The binder, a nanobody, covers a patch of strands and loops on subunit B of a Bacillota succinyl-CoA:3-ketoacid coenzyme A transferase, where hydrophobic side chains lie among charged ones.

Target: MDATILGALEVDQTGSIANWAIPFAEGKYLPGMGGAMDLVGGARKVIAILQHCDKQGGSKILRTCSLPLTGRGVVSTIITELAVFRVDSEGLVLEELTEDMTVEELRSVTDAEFRVPPGGPRRYDTGA

Starting binder: EVQLVESGGGLVQAGGSLRLSCVASGINANLYAMAWYRQPPGNERDWVATIILRDTGYADSVKGRFTVSRDNAKNTLYLQMNSLEPEDTATYYCWDMINQIWGQGTLVTVSS

This is the structural model for those sequences.
Amino acid sequence: MDATILGALEVDQTGSIANWAIPFAEGKYLPGMGGAMDLVGGARKVIAILQHCDKQGGSKILRTCSLPLTGRGVVSTIITELAVFRVDSEGLVLEELTEDMTVEELRSVTDAEFRVPPGGPRRYDTGA
Amino acid sequence: EVQLVESGGGLVQAGGSLRLSCVASGINANLYAMAWYRQPPGNERDWVATIILRDTGYADSVKGRFTVSRDNAKNTLYLQMNSLEPEDTATYYCWDMINQIWGQGTLVTVSS
């Protein structure tokens, strides 16, 4: 299975990505993401990996990207240190949330709208 | 903020095994998206293995011999290295993809 892993400055609730998103299908531009990776477990994915907030505390997970787009609607999964979101035709779904945080707290640091699945997100145990 | 510390390197004969560890610490240090890299002497850093959520991936040169895993309770990433070859000699690094932090590395030397 091929996965394309992108670093980004911004990603939004439509799965669009802005400014210096490096497509990992070629794998040339991020340390350690050279070449295609053969990830076990599924269909081809486009995964955006980024810190949740910028250095000023502003959300990098946006309703709409504020910078010129590098890719429009290409992202299927967003992973931050706080949460994992899936992107579907209606927007973001919160699939996983760090154990240190409530959904309400996540909303307070996230600009994008997101839905919570029935039964809530999975909790990712960080080993505390 | 986030720190990664590798351990478990050493001298081993060809055909042997080692398990490397990478302990993550700091606020929001988690193991959602992690990788192992290696830098052979005099060469550039090469990708070895990746674990993103529940999915893993391996470089062709290590498939079937190396296994990446993690223990979230200990906040520790592992690389089990079996059937080691002299070509596996390198400094091994863990990489946190979200925080863009490298560990300091642990040296593995495989003698023929």

All structures and outcomes here are a model's predictions, plausible but unverified by experiment. Numbering is sequential along each chain, not an antibody scheme. Edits are always to the binder, and the template is the best design so far.

## Trial 1: L53N, R54H

In CDR2, Leu53 rests on the target's Ile79 and Val84, while Arg54 forms a salt bridge with its Glu96. How does this variant compare with the template?

It is predicted to bind far worse, with no reliable placement. Losing either hydrophobic contact or the salt bridge could be responsible.

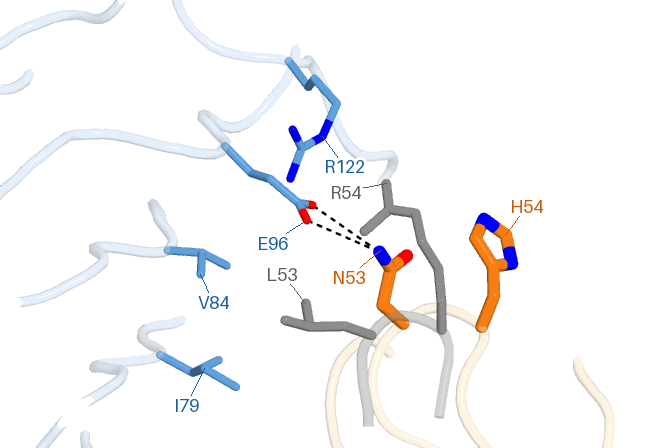
L53N and R54H near Ile79, Val84 and Glu96, with old side chains gray, new ones orange and target residues blue. The close-ups each come from a single predicted structure, whose polar contacts are dashed; the description keeps to bonds found in a majority of the models.

## Trial 2: N30Y, L53N

CDR1's Asn30 hydrogen-bonds to the backbone of target Glu81, and Leu53 covers target Ile79 and Val84. What does replacing both do to affinity?

Predicted affinity drops sharply, and the pose is uncertain. The shared L53N is a suspect, though it is not isolated.

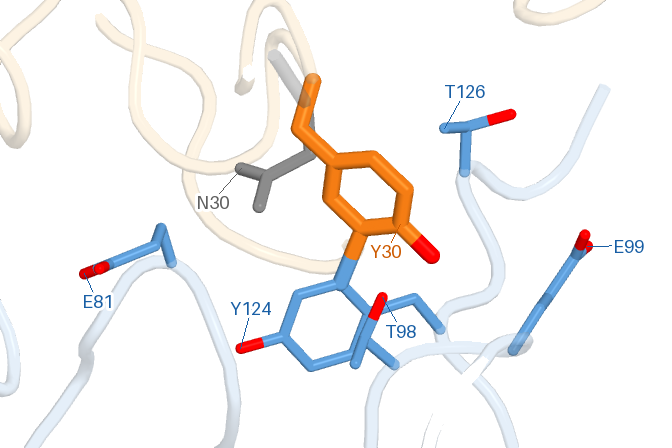
N30Y near target Glu81, Tyr124 and Thr126.

## Trial 3: I98L

CDR3's Ile98 nestles among the target's Ile49, Gln51, Thr80 and Glu81. How does leucine fare here?

Far worse, the model predicts, with no dependable pose. Leucine is equally hydrophobic but branches farther out, so shape probably matters.

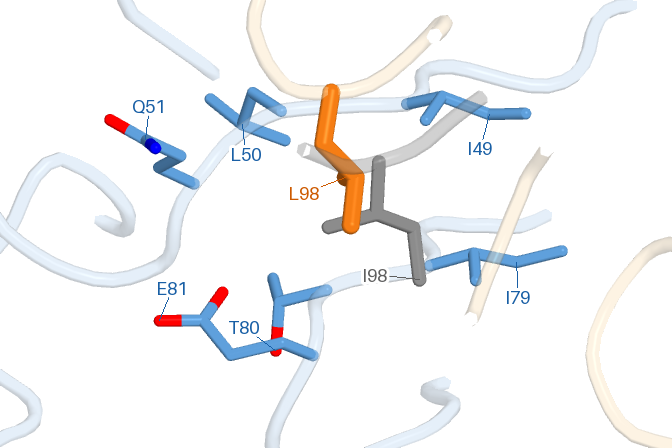
I98L among target Ile49, Gln51, Thr80 and Glu81.

## Trial 4: Y32H, L53F

CDR1's Tyr32 touches the target's Ile79, Ala83, Val84 and Tyr124, sharing Ile79 and Val84 with Leu53. Is it true that these edits would impair recognition?

Yes, predicted recognition suffers, and placement is uncertain. Either edit might spoil the fit on that shared surface.

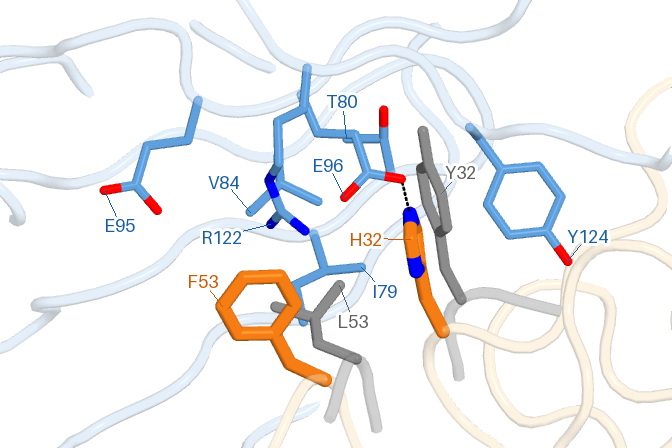
Y32H and L53F near target Ile79, Val84 and Tyr124.

## Trial 5: Y32G, I98L

These edits remove Tyr32's ring from target Ile79 and reshape Ile98 beside target Ile49. Which way does affinity move?

Steeply downward in the model, with no trustworthy pose. I98L alone does as much, so the glycine's effect is unknown.

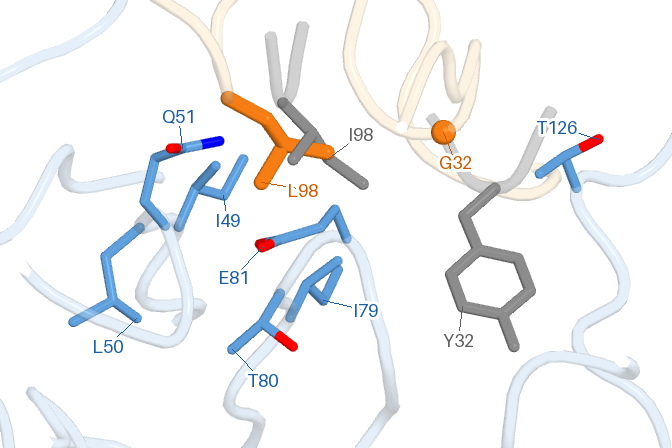
I98L and Y32G near target Ile49, Ile79 and Glu81.

## Trial 6: N28H

CDR1's Asn28 leans on target Glu81. How does histidine compare?

Predicted binding is comparable, so the template stays. His28 also reaches target Leu82, while Tyr32 loses target Ala83, perhaps an even trade.

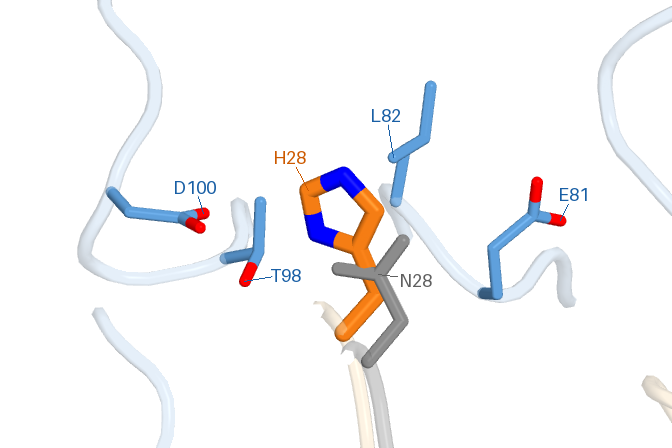
N28H beside target Glu81 and Leu82.

## Trial 7: R54Y

Arg54 pairs with target Glu96 but sits near the like-charged target Arg122. What does tyrosine do to affinity?

It leaves predicted affinity about the same and is not kept. The pose shifts, and Tyr54 hydrogen-bonds to both residues. Those bonds and reduced repulsion may offset the lost salt bridge.

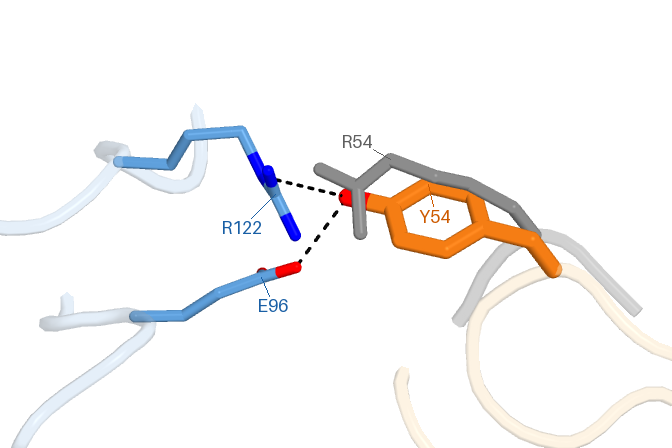
R54Y beside target Glu96 and Arg122.

## Trial 8: G57Y

CDR2's Gly57 has no steady target contact. How does tyrosine fare?

About equally in the model, so glycine stays. Tyr57 only grazes target Ala3, and some contacts with target Val84 and Tyr124 disappear. The ring apparently finds little to hold.

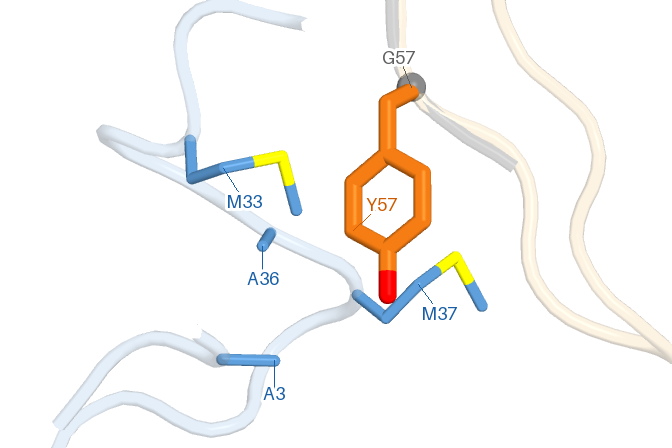
G57Y near target Ala3 and Met37, with the old binder laid onto the new pose.

## Trial 9: Y32R

Tyr32 lies against the target's Ile79, Ala83, Val84 and Tyr124. Would arginine impair recognition?

No, predicted recognition improves, and Y32R enters the template. Arg32 still touches Ile79 and Tyr124, and adds a salt bridge to target Glu96 and hydrogen bonds to the backbone of target Thr80 and Glu81. Its long stem probably preserves packing while its charged tip satisfies these oxygens.

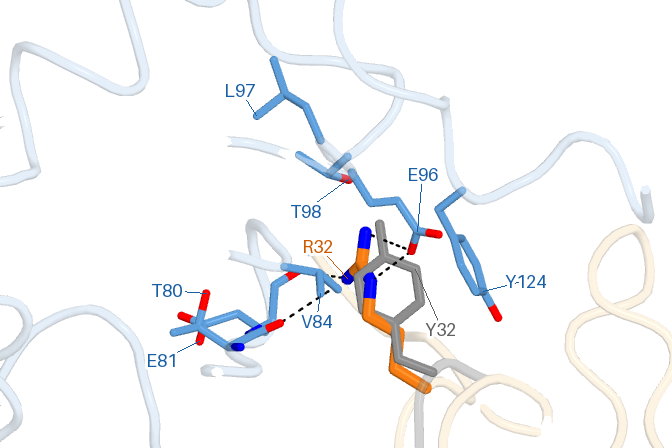
Y32R among target Thr80, Glu81, Glu96 and Tyr124.

## Trial 10: A33L, I98V

CDR1's Ala33 and CDR3's Ile98 both touch target Ile49. Where does affinity go when the first grows and the second shrinks?

Far downward, by prediction, with no settled pose. Crowding at 33, a gap at 98, or both could explain it.

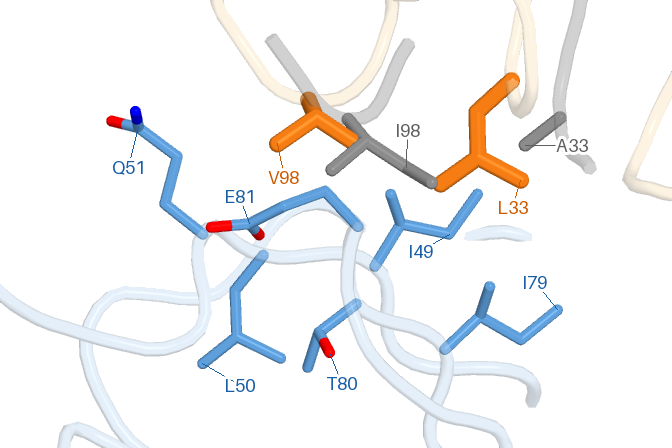
A33L and I98V near target Ile49 and Ile79.

## Trial 11: R32Y, D55Y

Arg32 forms a salt bridge with target Glu96, and CDR2's Asp55 forms one with target Lys45. How does a tyrosine at each compare with the template?

It is predicted to bind worse. Tyr32 resumes its former contacts and Tyr55 meets target Met1 and Ile47, but both salt bridges vanish. Undoing Y32R probably explains at least part of the loss.

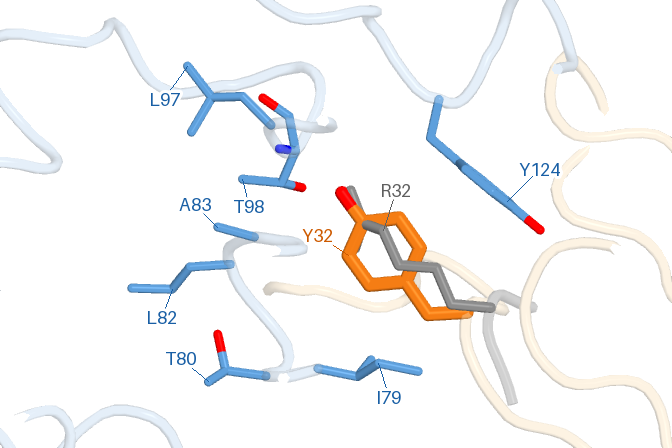
R32Y near target Ile79, Ala83 and Tyr124.

## Trial 12: N28H

Asn28 still touches target Glu81. What does histidine do to affinity with Arg32 present?

Predicted affinity holds steady, and the template is unchanged. His28 again adds target Leu82, a contact apparently worth little.

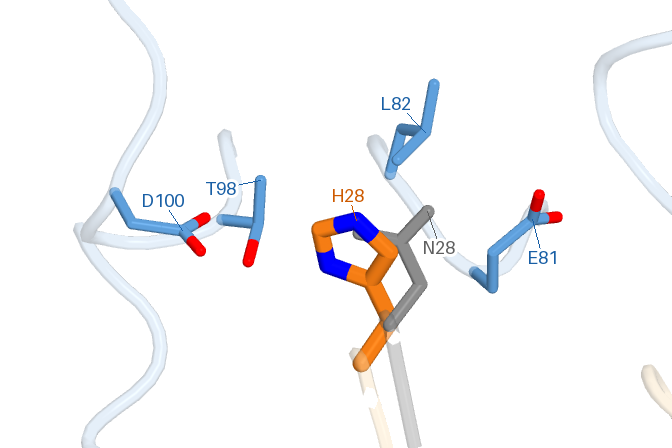
N28H next to target Glu81 and Leu82.

## Trial 13: A33P

Ala33's methyl group meets target Ile49. How does proline fare?

Far worse in the model, with no credible placement. Proline is bulkier and lacks a backbone NH, so it may crowd the site or distort the chain beside Arg32.

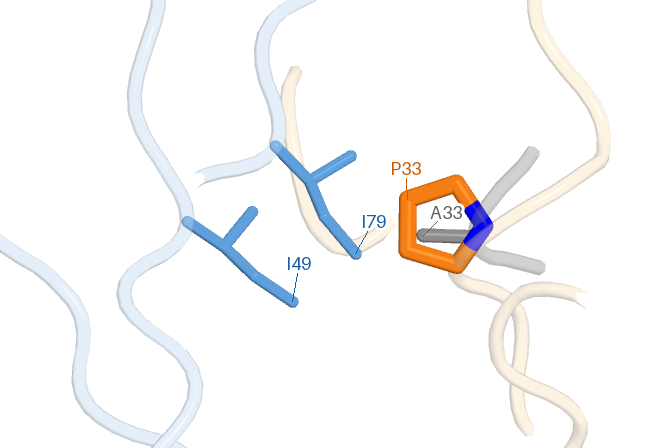
A33P near target Ile49 and Ile79.

## Trial 14: R32E, R54L

Arg32 pairs with target Glu96, while Arg54 now merely sits near target Arg122. Would these edits impair recognition?

Yes, severely, the model predicts, and the pose is unresolved. Glu32 would bring negative charge toward Glu96 and backbone oxygens, a likely cause, although R54L may contribute.

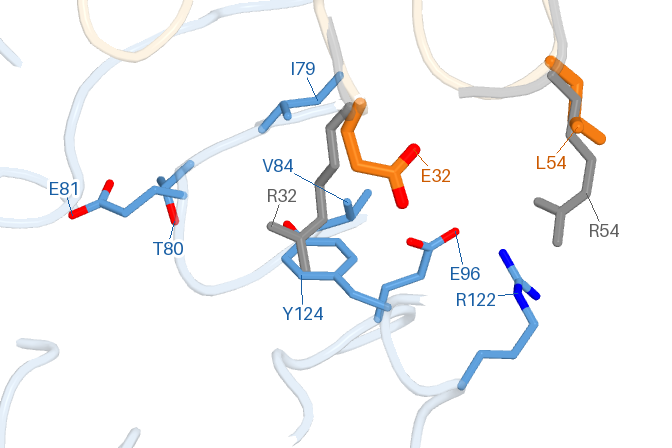
R32E and R54L near target Glu81, Glu96 and Arg122.

## Trial 15: N28H, M97F

Asn28 touches target Glu81, and CDR3's Met97 touches target Ile49. Which way does affinity move?

Upward in the model, and both edits join the template. His28 adds target Leu82, while Phe97 spans the target's Ile5, Met33 and Ile49. Since N28H alone made little difference, the gain probably comes from the phenyl ring covering more hydrophobic surface.

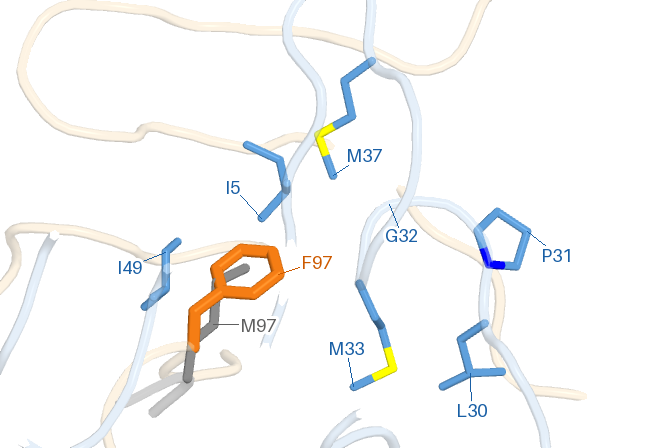
M97F among target Ile5, Met33 and Ile49.

## Trial 16: D55Y

Asp55 touches target Leu39 and pairs with target Lys45. How does tyrosine alone compare?

Predicted binding is worse. Tyr55 lies against the target's Leu39, Lys45 and Ile47, but this packing apparently cannot replace the salt bridge.

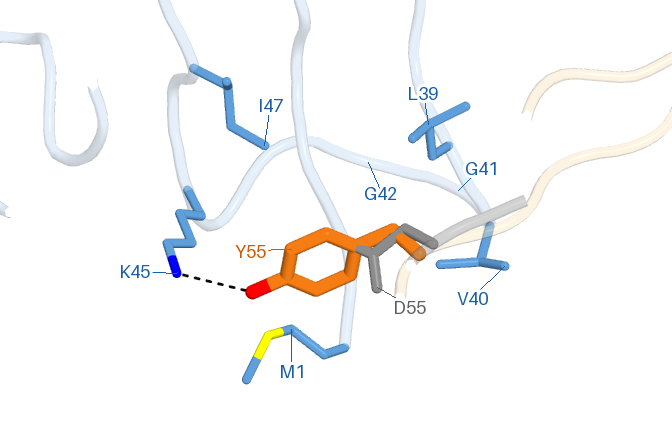
D55Y near target Leu39, Lys45 and Ile47.

## Trial 17: N99Y

CDR3's Asn99 hydrogen-bonds to target Gln51. What does tyrosine do to affinity?

It raises predicted affinity and is kept. Tyr99 gives up that bond and rests against Gln51 and target Glu81. Broader contact may outweigh the loss, though neighboring contacts also rearrange.

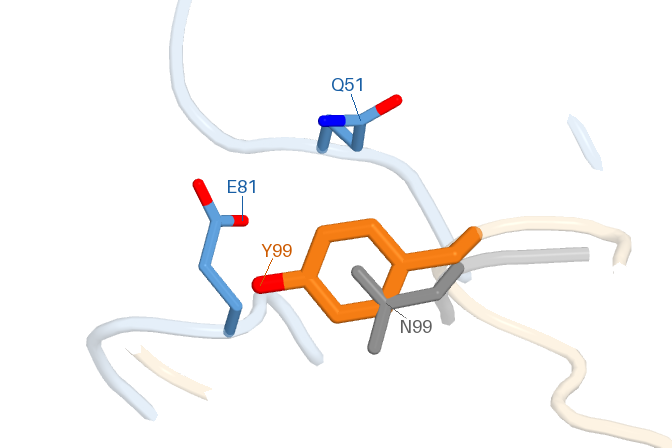
N99Y beside target Gln51 and Glu81.

## Trial 18: I52R

CDR2's Ile52 touches target Ile5. How does arginine fare?

Far worse, by prediction, with no convincing pose. A long, charged side chain probably suits this hydrophobic spot poorly.

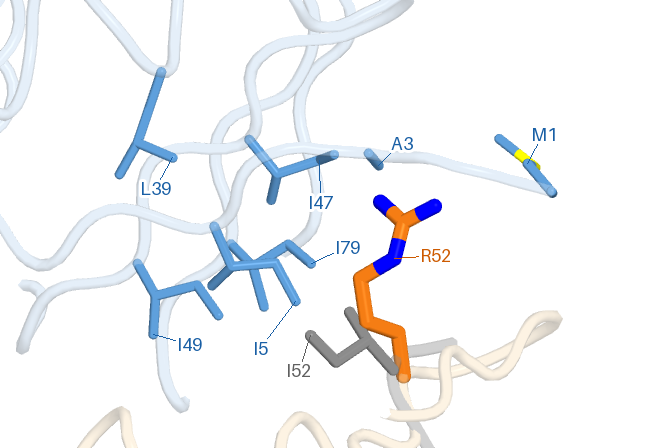
I52R near target Ile5, Leu39, Ile47 and Ile49.

## What the target wants

The best design, from trial 17, carries N28H, Y32R, M97F and N99Y. It is predicted to bind far better than the start, with a confidently modelled interface.

Final binder: EVQLVESGGGLVQAGGSLRLSCVASGIHANLRAMAWYRQPPGNERDWVATIILRDTGYADSVKGRFTVSRDNAKNTLYLQMNSLEPEDTATYYCWDFIYQIWGQGTLVTVSS

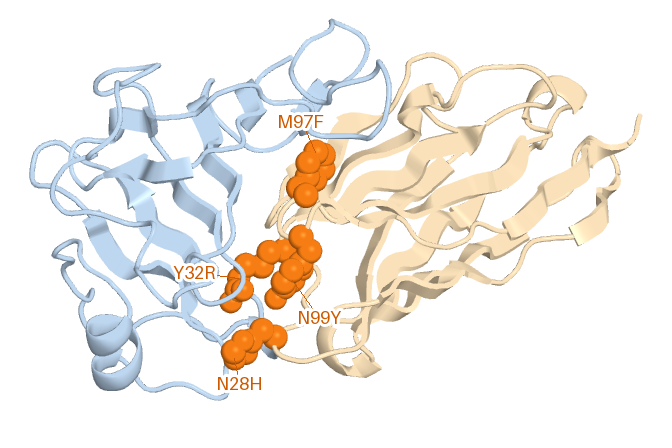
The final complex, with the target pale blue, the binder pale orange and side chains that differ from the start as orange spheres.

The predictions favor well-fitted hydrophobic side chains over the target's Ile5, Ile49, Ile79 and Val84: the binder's small Ala33, Ile52, aromatic Phe97 and Ile98. Leu53 also seems worth keeping, although it was never changed alone.

Around that core, they favor the binder's Arg32 reaching target Glu96 and the nearby backbone, acidic Asp55 facing target Lys45, and aromatic Tyr99 against target Gln51 and Glu81. Binder positions 28, 54 and 57 tolerate the rings tried there without clear gain.

They argue against proline at binder position 33, arginine at 52, tyrosine at 55, leucine at 98 and, less certainly, a negative charge at 32.